# Reading a nanobody interface, change by change

Our starting design is a nanobody, modelled against a Tox-REase-9 domain-containing protein from Actinomycetes.

The target: MSYKNALGAGCDFEVTLPSGLRPDAVDWKNRVVRELKSDAKSSQATGRRQLKQYVAELEEMTGQSWTGHLDTYKRFG

The starting nanobody: QVQLVESGGGLAKPGGSLRLSCVATGTIYRINLMGWYRQAPGKDRELVAEINSYGDTKYADSVKGRFTISRDDAKNAVYLQMSDLKSEDTAVYYCNIIVLLVRGKKTPLGSYWGQGTRVTVSS

Predicted starting complex, target first:
Amino acid sequence: MSYKNALGAGCDFEVTLPSGLRPDAVDWKNRVVRELKSDAKSSQATGRRQLKQYVAELEEMTGQSWTGHLDTYKRFG
Amino acid sequence: QVQLVESGGGLAKPGGSLRLSCVATGTIYRINLMGWYRQAPGKDRELVAEINSYGDTKYADSVKGRFTISRDDAKNAVYLQMSDLKSEDTAVYYCNIIVLLVRGKKTPLGSYWGQGTRVTVSS
């Protein structure tokens, strides 16, 4: 099941923020911004840093609180 | 580009009613969030009400039960029905929308503000 199918119709995907940042998904109903990374520690650390940036911009733009959520997938190969 | 035109402000007596309207024009794919903010002289701008594309609403505590936000996606419009007006509601009211401008691989998100419409509540 793809990431888009797993999250369903409640999210906007491939959204470009005014800054040029590009979160993987924005959930307007719950005010959650999501980033998808592999479960590698370095990938997760990158995702958390990106989410802080996304949250800061969304909060500034909307004047409301937002939550960053890191989604992971298993690295197999 | 997106432009917002607000209307419906004016003078009201305490206990009276006004209906604010905000109509968006321009290149719009979808409006994700619509809201009304207000700013009284010498005070910070504050959220009054907002409504998302799912119809979920949020209100400032000071207006709950008196104000109702609604949206009309066919007209790209948001409304604020204000009832039981109080002198404390005197402010310039601003419409804000958060929109997806186009459908595509890079879907741009924009935030736009109206020019403001003045509401004065006085005896």

We number each chain sequentially, without an antibody numbering scheme. Every structure and outcome you will meet is computed, and no affinity has been measured.

All three of the binder's CDR loops reach the target. In CDR1, R30 and N32 engage target D12. In CDR2, Y54 and D56 meet target K29, while E50 and K58 reach target Q64. CDR3 runs along the target's loop from E14 to T16, pairing backbone with backbone. Binder L33, I98 and L109 cover a greasy patch formed by the target's loop residue W28 and helix residues M61 and T62.

Each mutant is built from, and compared with, the running best.

## 1. Y to L at position 54

In CDR2, binder Y54 rests against target K29 and hydrogen-bonds to the backbone of G10. Introducing leucine lowers the predicted affinity, and no reliable pose emerges. Perhaps a branched side chain cannot replace a flat ring here. We keep the starting design.

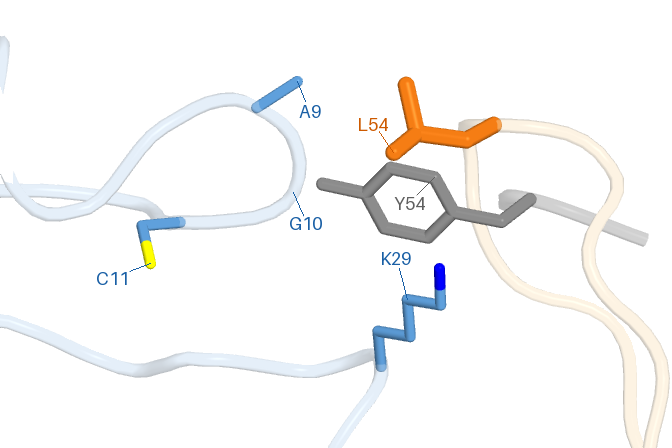
Y to L at position 54 near target G10 and K29, with the old side chain gray, the new one orange and the target blue. The close-ups each come from a single predicted structure, whose polar contacts are dashed; only those that persist from model to model count as bonds in the text.

## 2. L to A at position 33, D to E at position 56

Binder L33 leans on target T62, and D56 forms a salt bridge with target K29. This mutant may well bind less tightly than the running best, the model predicts, so we drop it. Its placement is uncertain. Alanine removes packing surface and glutamate moves the charge outward, and either could be responsible.

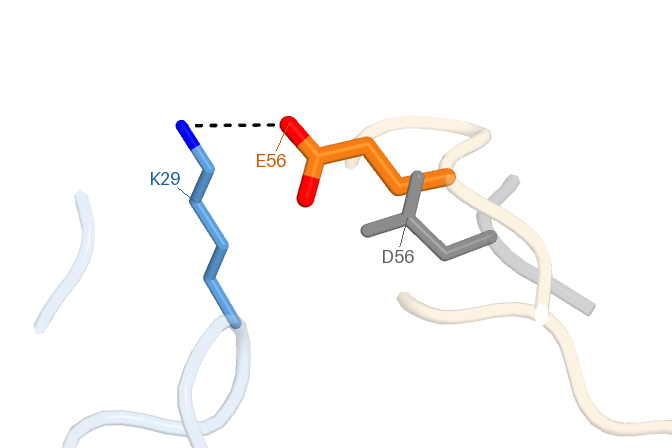
D to E at position 56, beside target K29.

## 3. Y to F at position 54, K to W at position 106

We return to Y54, on target G10 and K29, and add CDR3's K106, which lies against target R22. The mutant probably binds more strongly, by prediction, and becomes the running best.

F54 gives up the hydrogen bond but nestles against target G10, W28 and K29. W106 spreads over target E14, V15, R22 and P23, and its backbone hydrogen-bonds to E14 and T16, although binder L109 leaves target M61. Broader packing is a plausible reason, but this mutant cannot divide the credit.

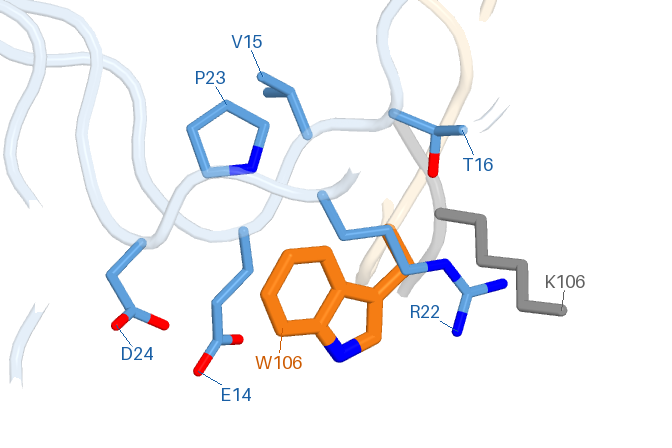
K to W at position 106, with target E14, V15, T16 and R22 to D24.

## 4. D to N at position 56

Binder D56 both touches target K29 and pairs with its charge. The computed effect on binding is strongly unfavorable, and aspartate stays. Asparagine, nearly the same size but neutral, only grazes K29, which suggests that the charge matters in this design.

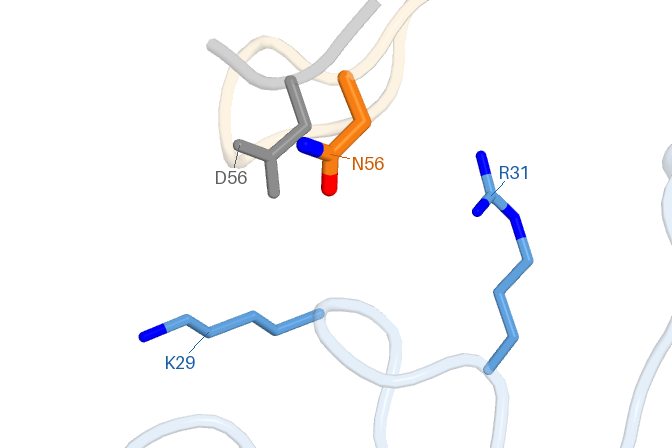
D to N at position 56, near target K29 and R31.

## 5. F to V at position 54, D to E at position 56, L to Y at position 109

Binder F54 and D56 meet target K29, while CDR3's L109 covers target V15 and W28 and pairs its backbone with T16. These changes yield a far looser predicted binder, which we discard. With no trustworthy pose, we cannot separate the lost ring, the longer acid and the bulkier residue at 109.

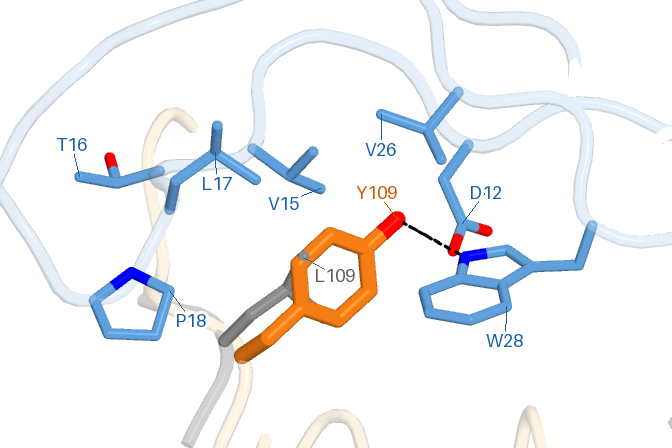
L to Y at position 109, with target V15, T16, W28 and their neighbors.

## 6. T to R at position 107

Binder T107 holds target T16 through a backbone hydrogen bond. Introducing arginine raises the predicted affinity, giving us a new running best.

R107 keeps that bond, pairs its backbone with target E14 too, and forms a salt bridge with E14. Binder L100 gains target D12 and L109 regains M61, while W106 and framework Y37 lose their hydrogen bonds to the target's backbone. A positive charge beside an acidic loop probably helps, as may the resettling of CDR3.

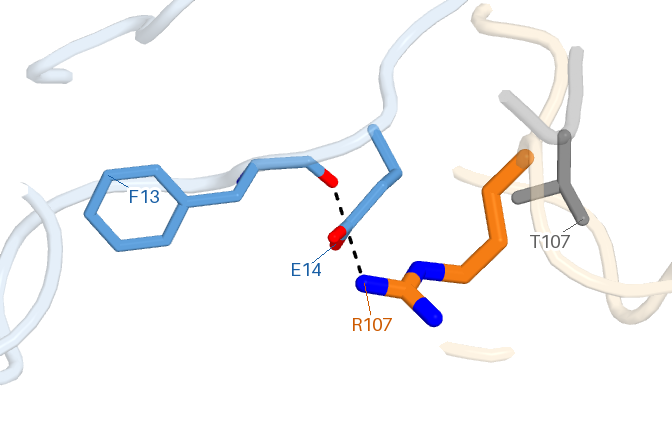
T to R at position 107, beside target F13 and E14.

## 7. N to P at position 32, L to I at position 33, P to D at position 108

Binder N32 hydrogen-bonds to target D12 and touches W28, L33 sits on T62, and P108 brushes T16. This mutant may well bind far less tightly in the prediction, and we leave it behind. The model finds no convincing pose. Adding one proline and removing another could reshape both loops, but that is conjecture.

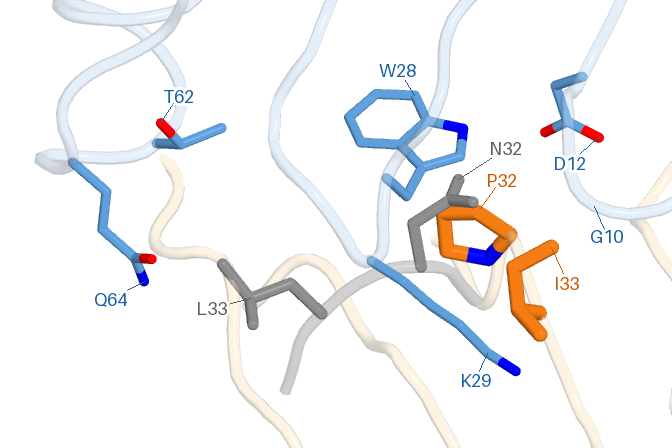
N to P at position 32 and L to I at position 33, near target D12, W28 and T62.

## 8. L to G at position 33, W to T at position 106, P to F at position 108

Binder L33 contacts target T62, W106 covers E14, V15 and R22, and P108 skims T16. The prediction is that this mutant probably binds much less strongly, so none of it carries forward.

F108 does settle on target T16, but G33 has no lasting contact, T106 scarcely reaches T16, and R107 loses its backbone bond to E14. Stripping away two large side chains likely costs more than the new ring returns.

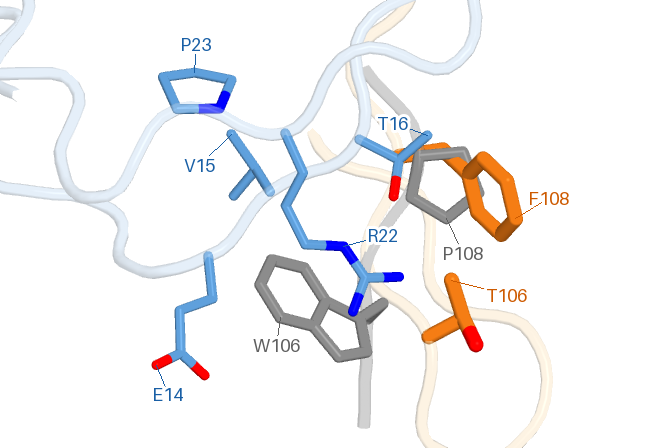
W to T at position 106 and P to F at position 108, with target E14, V15, T16 and R22.

## 9. L to I at position 33

Now only binder L33, on target T62, changes. The computed effect on binding is about nil, and leucine stays. Isoleucine reaches target W28 as well as T62, so an extra contact need not mean a gain.

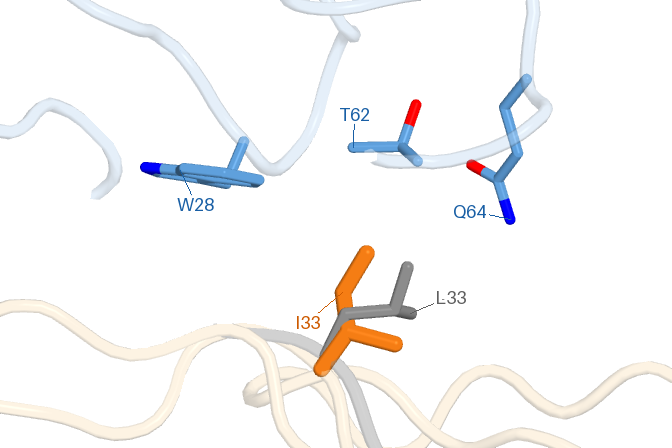
L to I at position 33, among target W28, T62 and Q64.

## 10. N to H at position 32, F to W at position 54, I to V at position 98

All three binder residues touch target W28. N32 also bonds to D12, F54 meets K29, and CDR3's I98 covers M61 and T62. Together the changes yield a looser predicted binder, which we set aside.

H32 keeps the old contacts and adds a hydrogen bond to W28, and W54 keeps its partners. V98, however, retains only M61. That thinner packing is a likely suspect, though it is not tested alone.

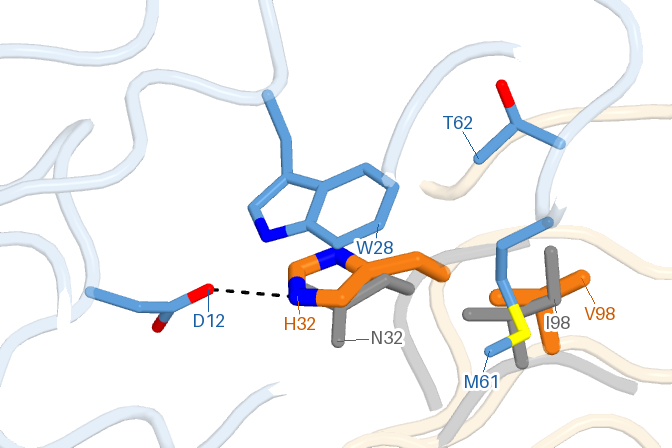
I to V at position 98 and N to H at position 32, with target D12, W28, M61 and T62.

## 11. N to P at position 32, L to I at position 33

Again, binder N32 engages target D12 and W28, and L33 touches T62. Introducing this pair sharply lowers the predicted affinity, and the running best stands.

Both new residues lie on target W28, but the D12 bond and the T62 packing are gone, and binder F54 lifts off W28 and K29. Binder E50 gains a salt bridge to target R31, which also comes near the like-charged binder K58. Since isoleucine alone is neutral, the proline seems disruptive in this particular sequence.

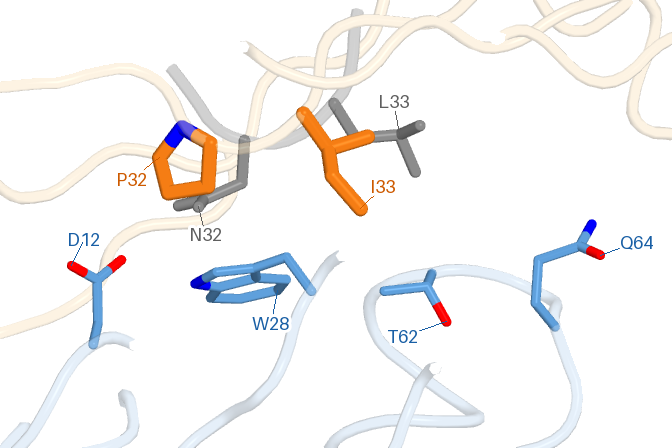
N to P at position 32 and L to I at position 33, with target D12, W28, T62 and Q64.

## 12. R to H at position 30, W to N at position 106

Binder R30 forms a salt bridge with target D12, and W106 lies across E14, V15 and R22. This mutant may well bind less tightly, according to the model, and we pass on it.

Neither new residue holds a contact. The pose shifts, and binder F54 leaves target W28 and K29. Plausibly, two anchors have gone at once.

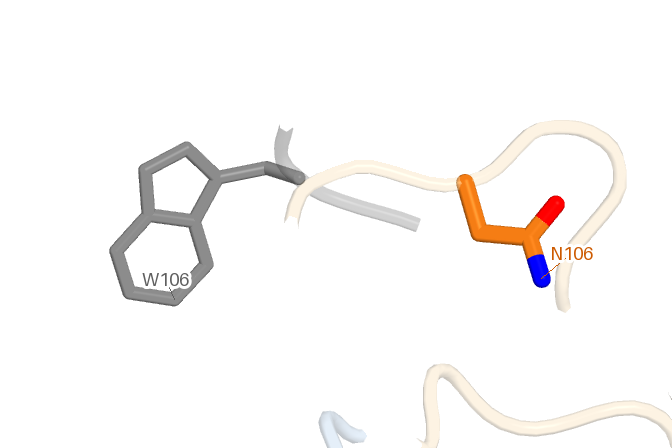
W to N at position 106, with the old binder laid onto the new pose and no target residue near enough to draw.

## 13. N to P at position 32, L to I at position 33, L to I at position 101

Binder N32 meets target D12 and W28, L33 meets T62, and CDR3's L101 has no regular partner. This mutant probably binds more strongly in the model, and takes over as the running best.

P32 rests on target W28, and I33 spans W28 and T62, while binder I98 loses T62 and W106 loses V15. Notice that only I101 separates this from mutant 11, yet it has no steady contact either. The contacts do not explain the reversal, though an indirect effect on loop shape is possible.

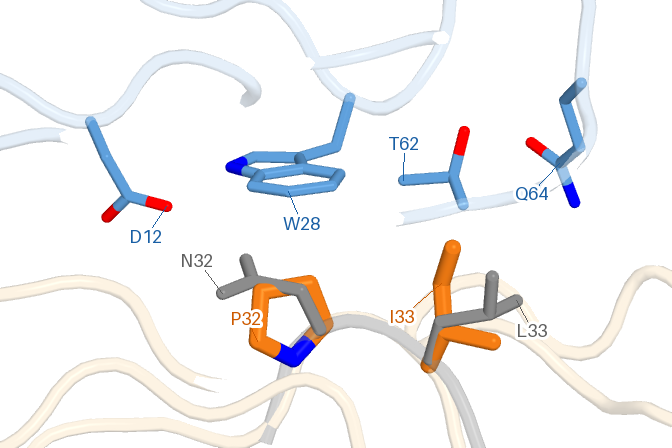
L to I at position 33 and N to P at position 32, with target D12, W28, T62 and Q64.

## 14. I to L at position 33

Binder I33 spans target W28 and T62. The computed effect on binding is negligible, so we keep isoleucine. Leucine touches only T62, and the two again look interchangeable.

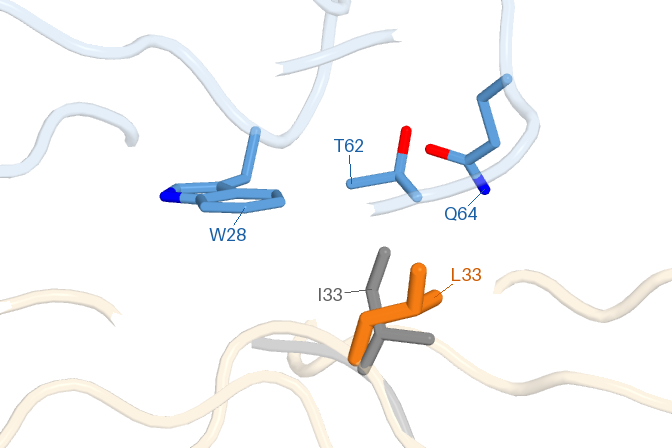
I to L at position 33, near target W28, T62 and Q64.

## 15. R to E at position 30

Binder R30 pairs with target D12. Reversing its charge yields a much looser predicted binder, and arginine stays. E30 puts a negative charge next to D12, so attraction presumably becomes repulsion.

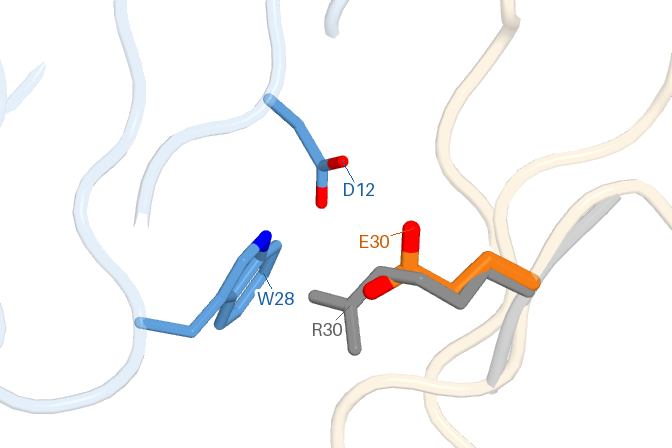
R to E at position 30, with target D12 and W28.

## 16. D to T at position 56, V to A at position 99, R to A at position 103

In the running best, none of these binder residues, even D56, keeps steady contact with the target. Introducing the changes greatly lowers the predicted affinity, and we reject them.

The nanobody adopts a different pose, with T56 on target A9 and neither alanine engaged. Lost contacts at these positions cannot explain that, but the old residues may support loop shape or charge balance.

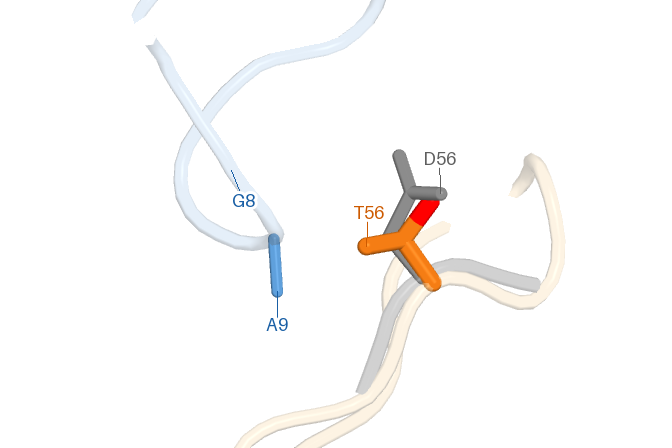
D to T at position 56 near target G8 and A9, with the old binder laid onto the new pose.

## 17. F to Y at position 54

Binder F54 sits against target G10, W28 and K29. Taken alone, the tyrosine mutant may well bind as tightly as the running best, the model suggests, so F54 remains. Tyrosine keeps W28 and K29. The hydroxyl seems to matter little, hinting that W106 drove the gain in mutant 3, though in a different background.

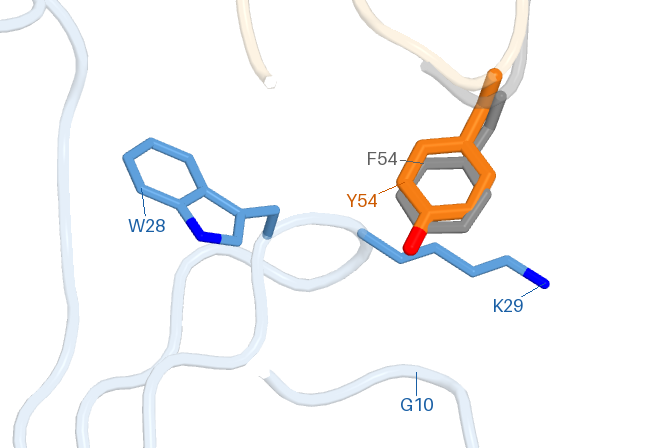
F to Y at position 54, with target G10, W28 and K29.

## 18. Y to M at position 29, P to S at position 32, E to D at position 50

Binder Y29 grazes target D12, P32 rests on W28, and E50 hydrogen-bonds to Q64. By prediction, this mutant probably binds far less strongly, and it goes no further. There is no dependable pose to inspect. A looser CDR1 or a shorter reach toward Q64 could each contribute.

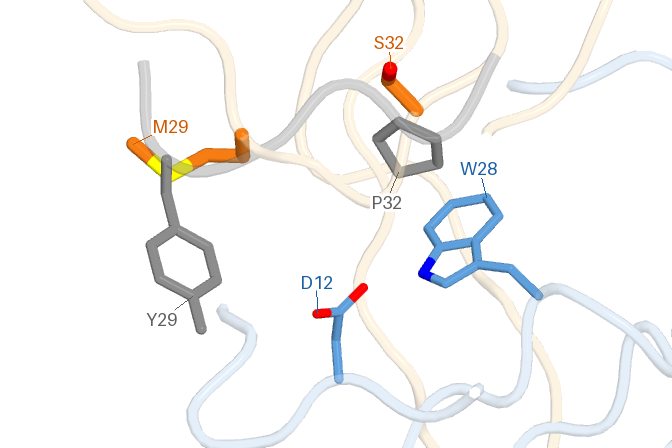
Y to M at position 29 and P to S at position 32 near target D12 and W28, with the mutant laid onto the earlier pose.

## 19. I to M at position 33

Binder I33 lies between target W28 and T62. The computed effect on binding is essentially null, and isoleucine stays. Methionine keeps both partners, and binder I98 regains T62. This spot apparently accepts several hydrophobic shapes of similar size.

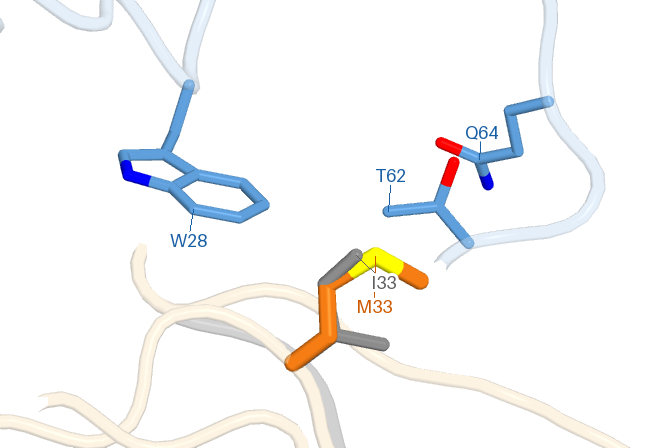
I to M at position 33, with target W28, T62 and Q64.

## What this target wants

The overall best is mutant 13: QVQLVESGGGLAKPGGSLRLSCVATGTIYRIPIMGWYRQAPGKDRELVAEINSFGDTKYADSVKGRFTISRDDAKNAVYLQMSDLKSEDTAVYYCNIIVLIVRGKWRPLGSYWGQGTRVTVSS

It carries P32, I33, F54, I101, W106 and R107. Its modelled interface is confident, and it is predicted to bind far better than the start.

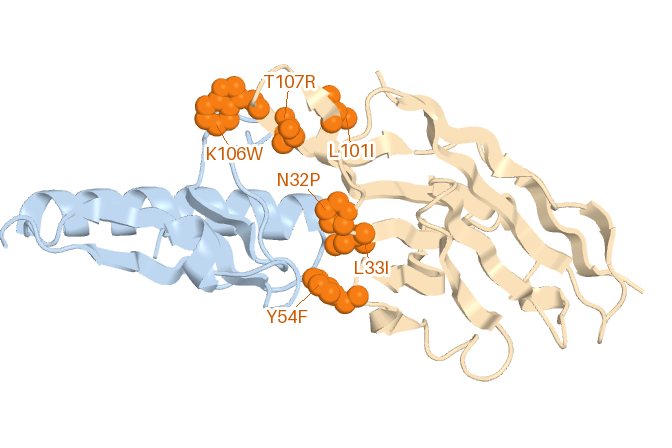
The final complex, with the target pale blue, the binder pale orange and the changed side chains as orange spheres.

The predictions favor hydrophobic cover around target W28, supplied by binder P32, I33, F54, I98 and L109, with I98 and L109 also reaching M61. Position 33 accepts leucine, isoleucine or methionine, and position 54 phenylalanine or tyrosine. Proline at 32 is favored only in company with I101.

Along the target's acidic loop, they favor arginine at binder 30 facing D12, a large ring at 106 over E14 and R22, and backbone pairing from 107 and 109 to the E14 to T16 stretch. Arginine is preferred to threonine at 107, although its salt bridge does not persist in the final model. Binder L100 covers target D12 and V15, and E50 bonds to Q64. Aspartate remains the choice at 56, even without a steady final contact.

The predictions argue against an acid at 30, leucine at 54 and asparagine at 56. Less directly, since the changes come in groups, they discourage shrinking 33, 98 or 106, or treating residues without target contacts as free to change.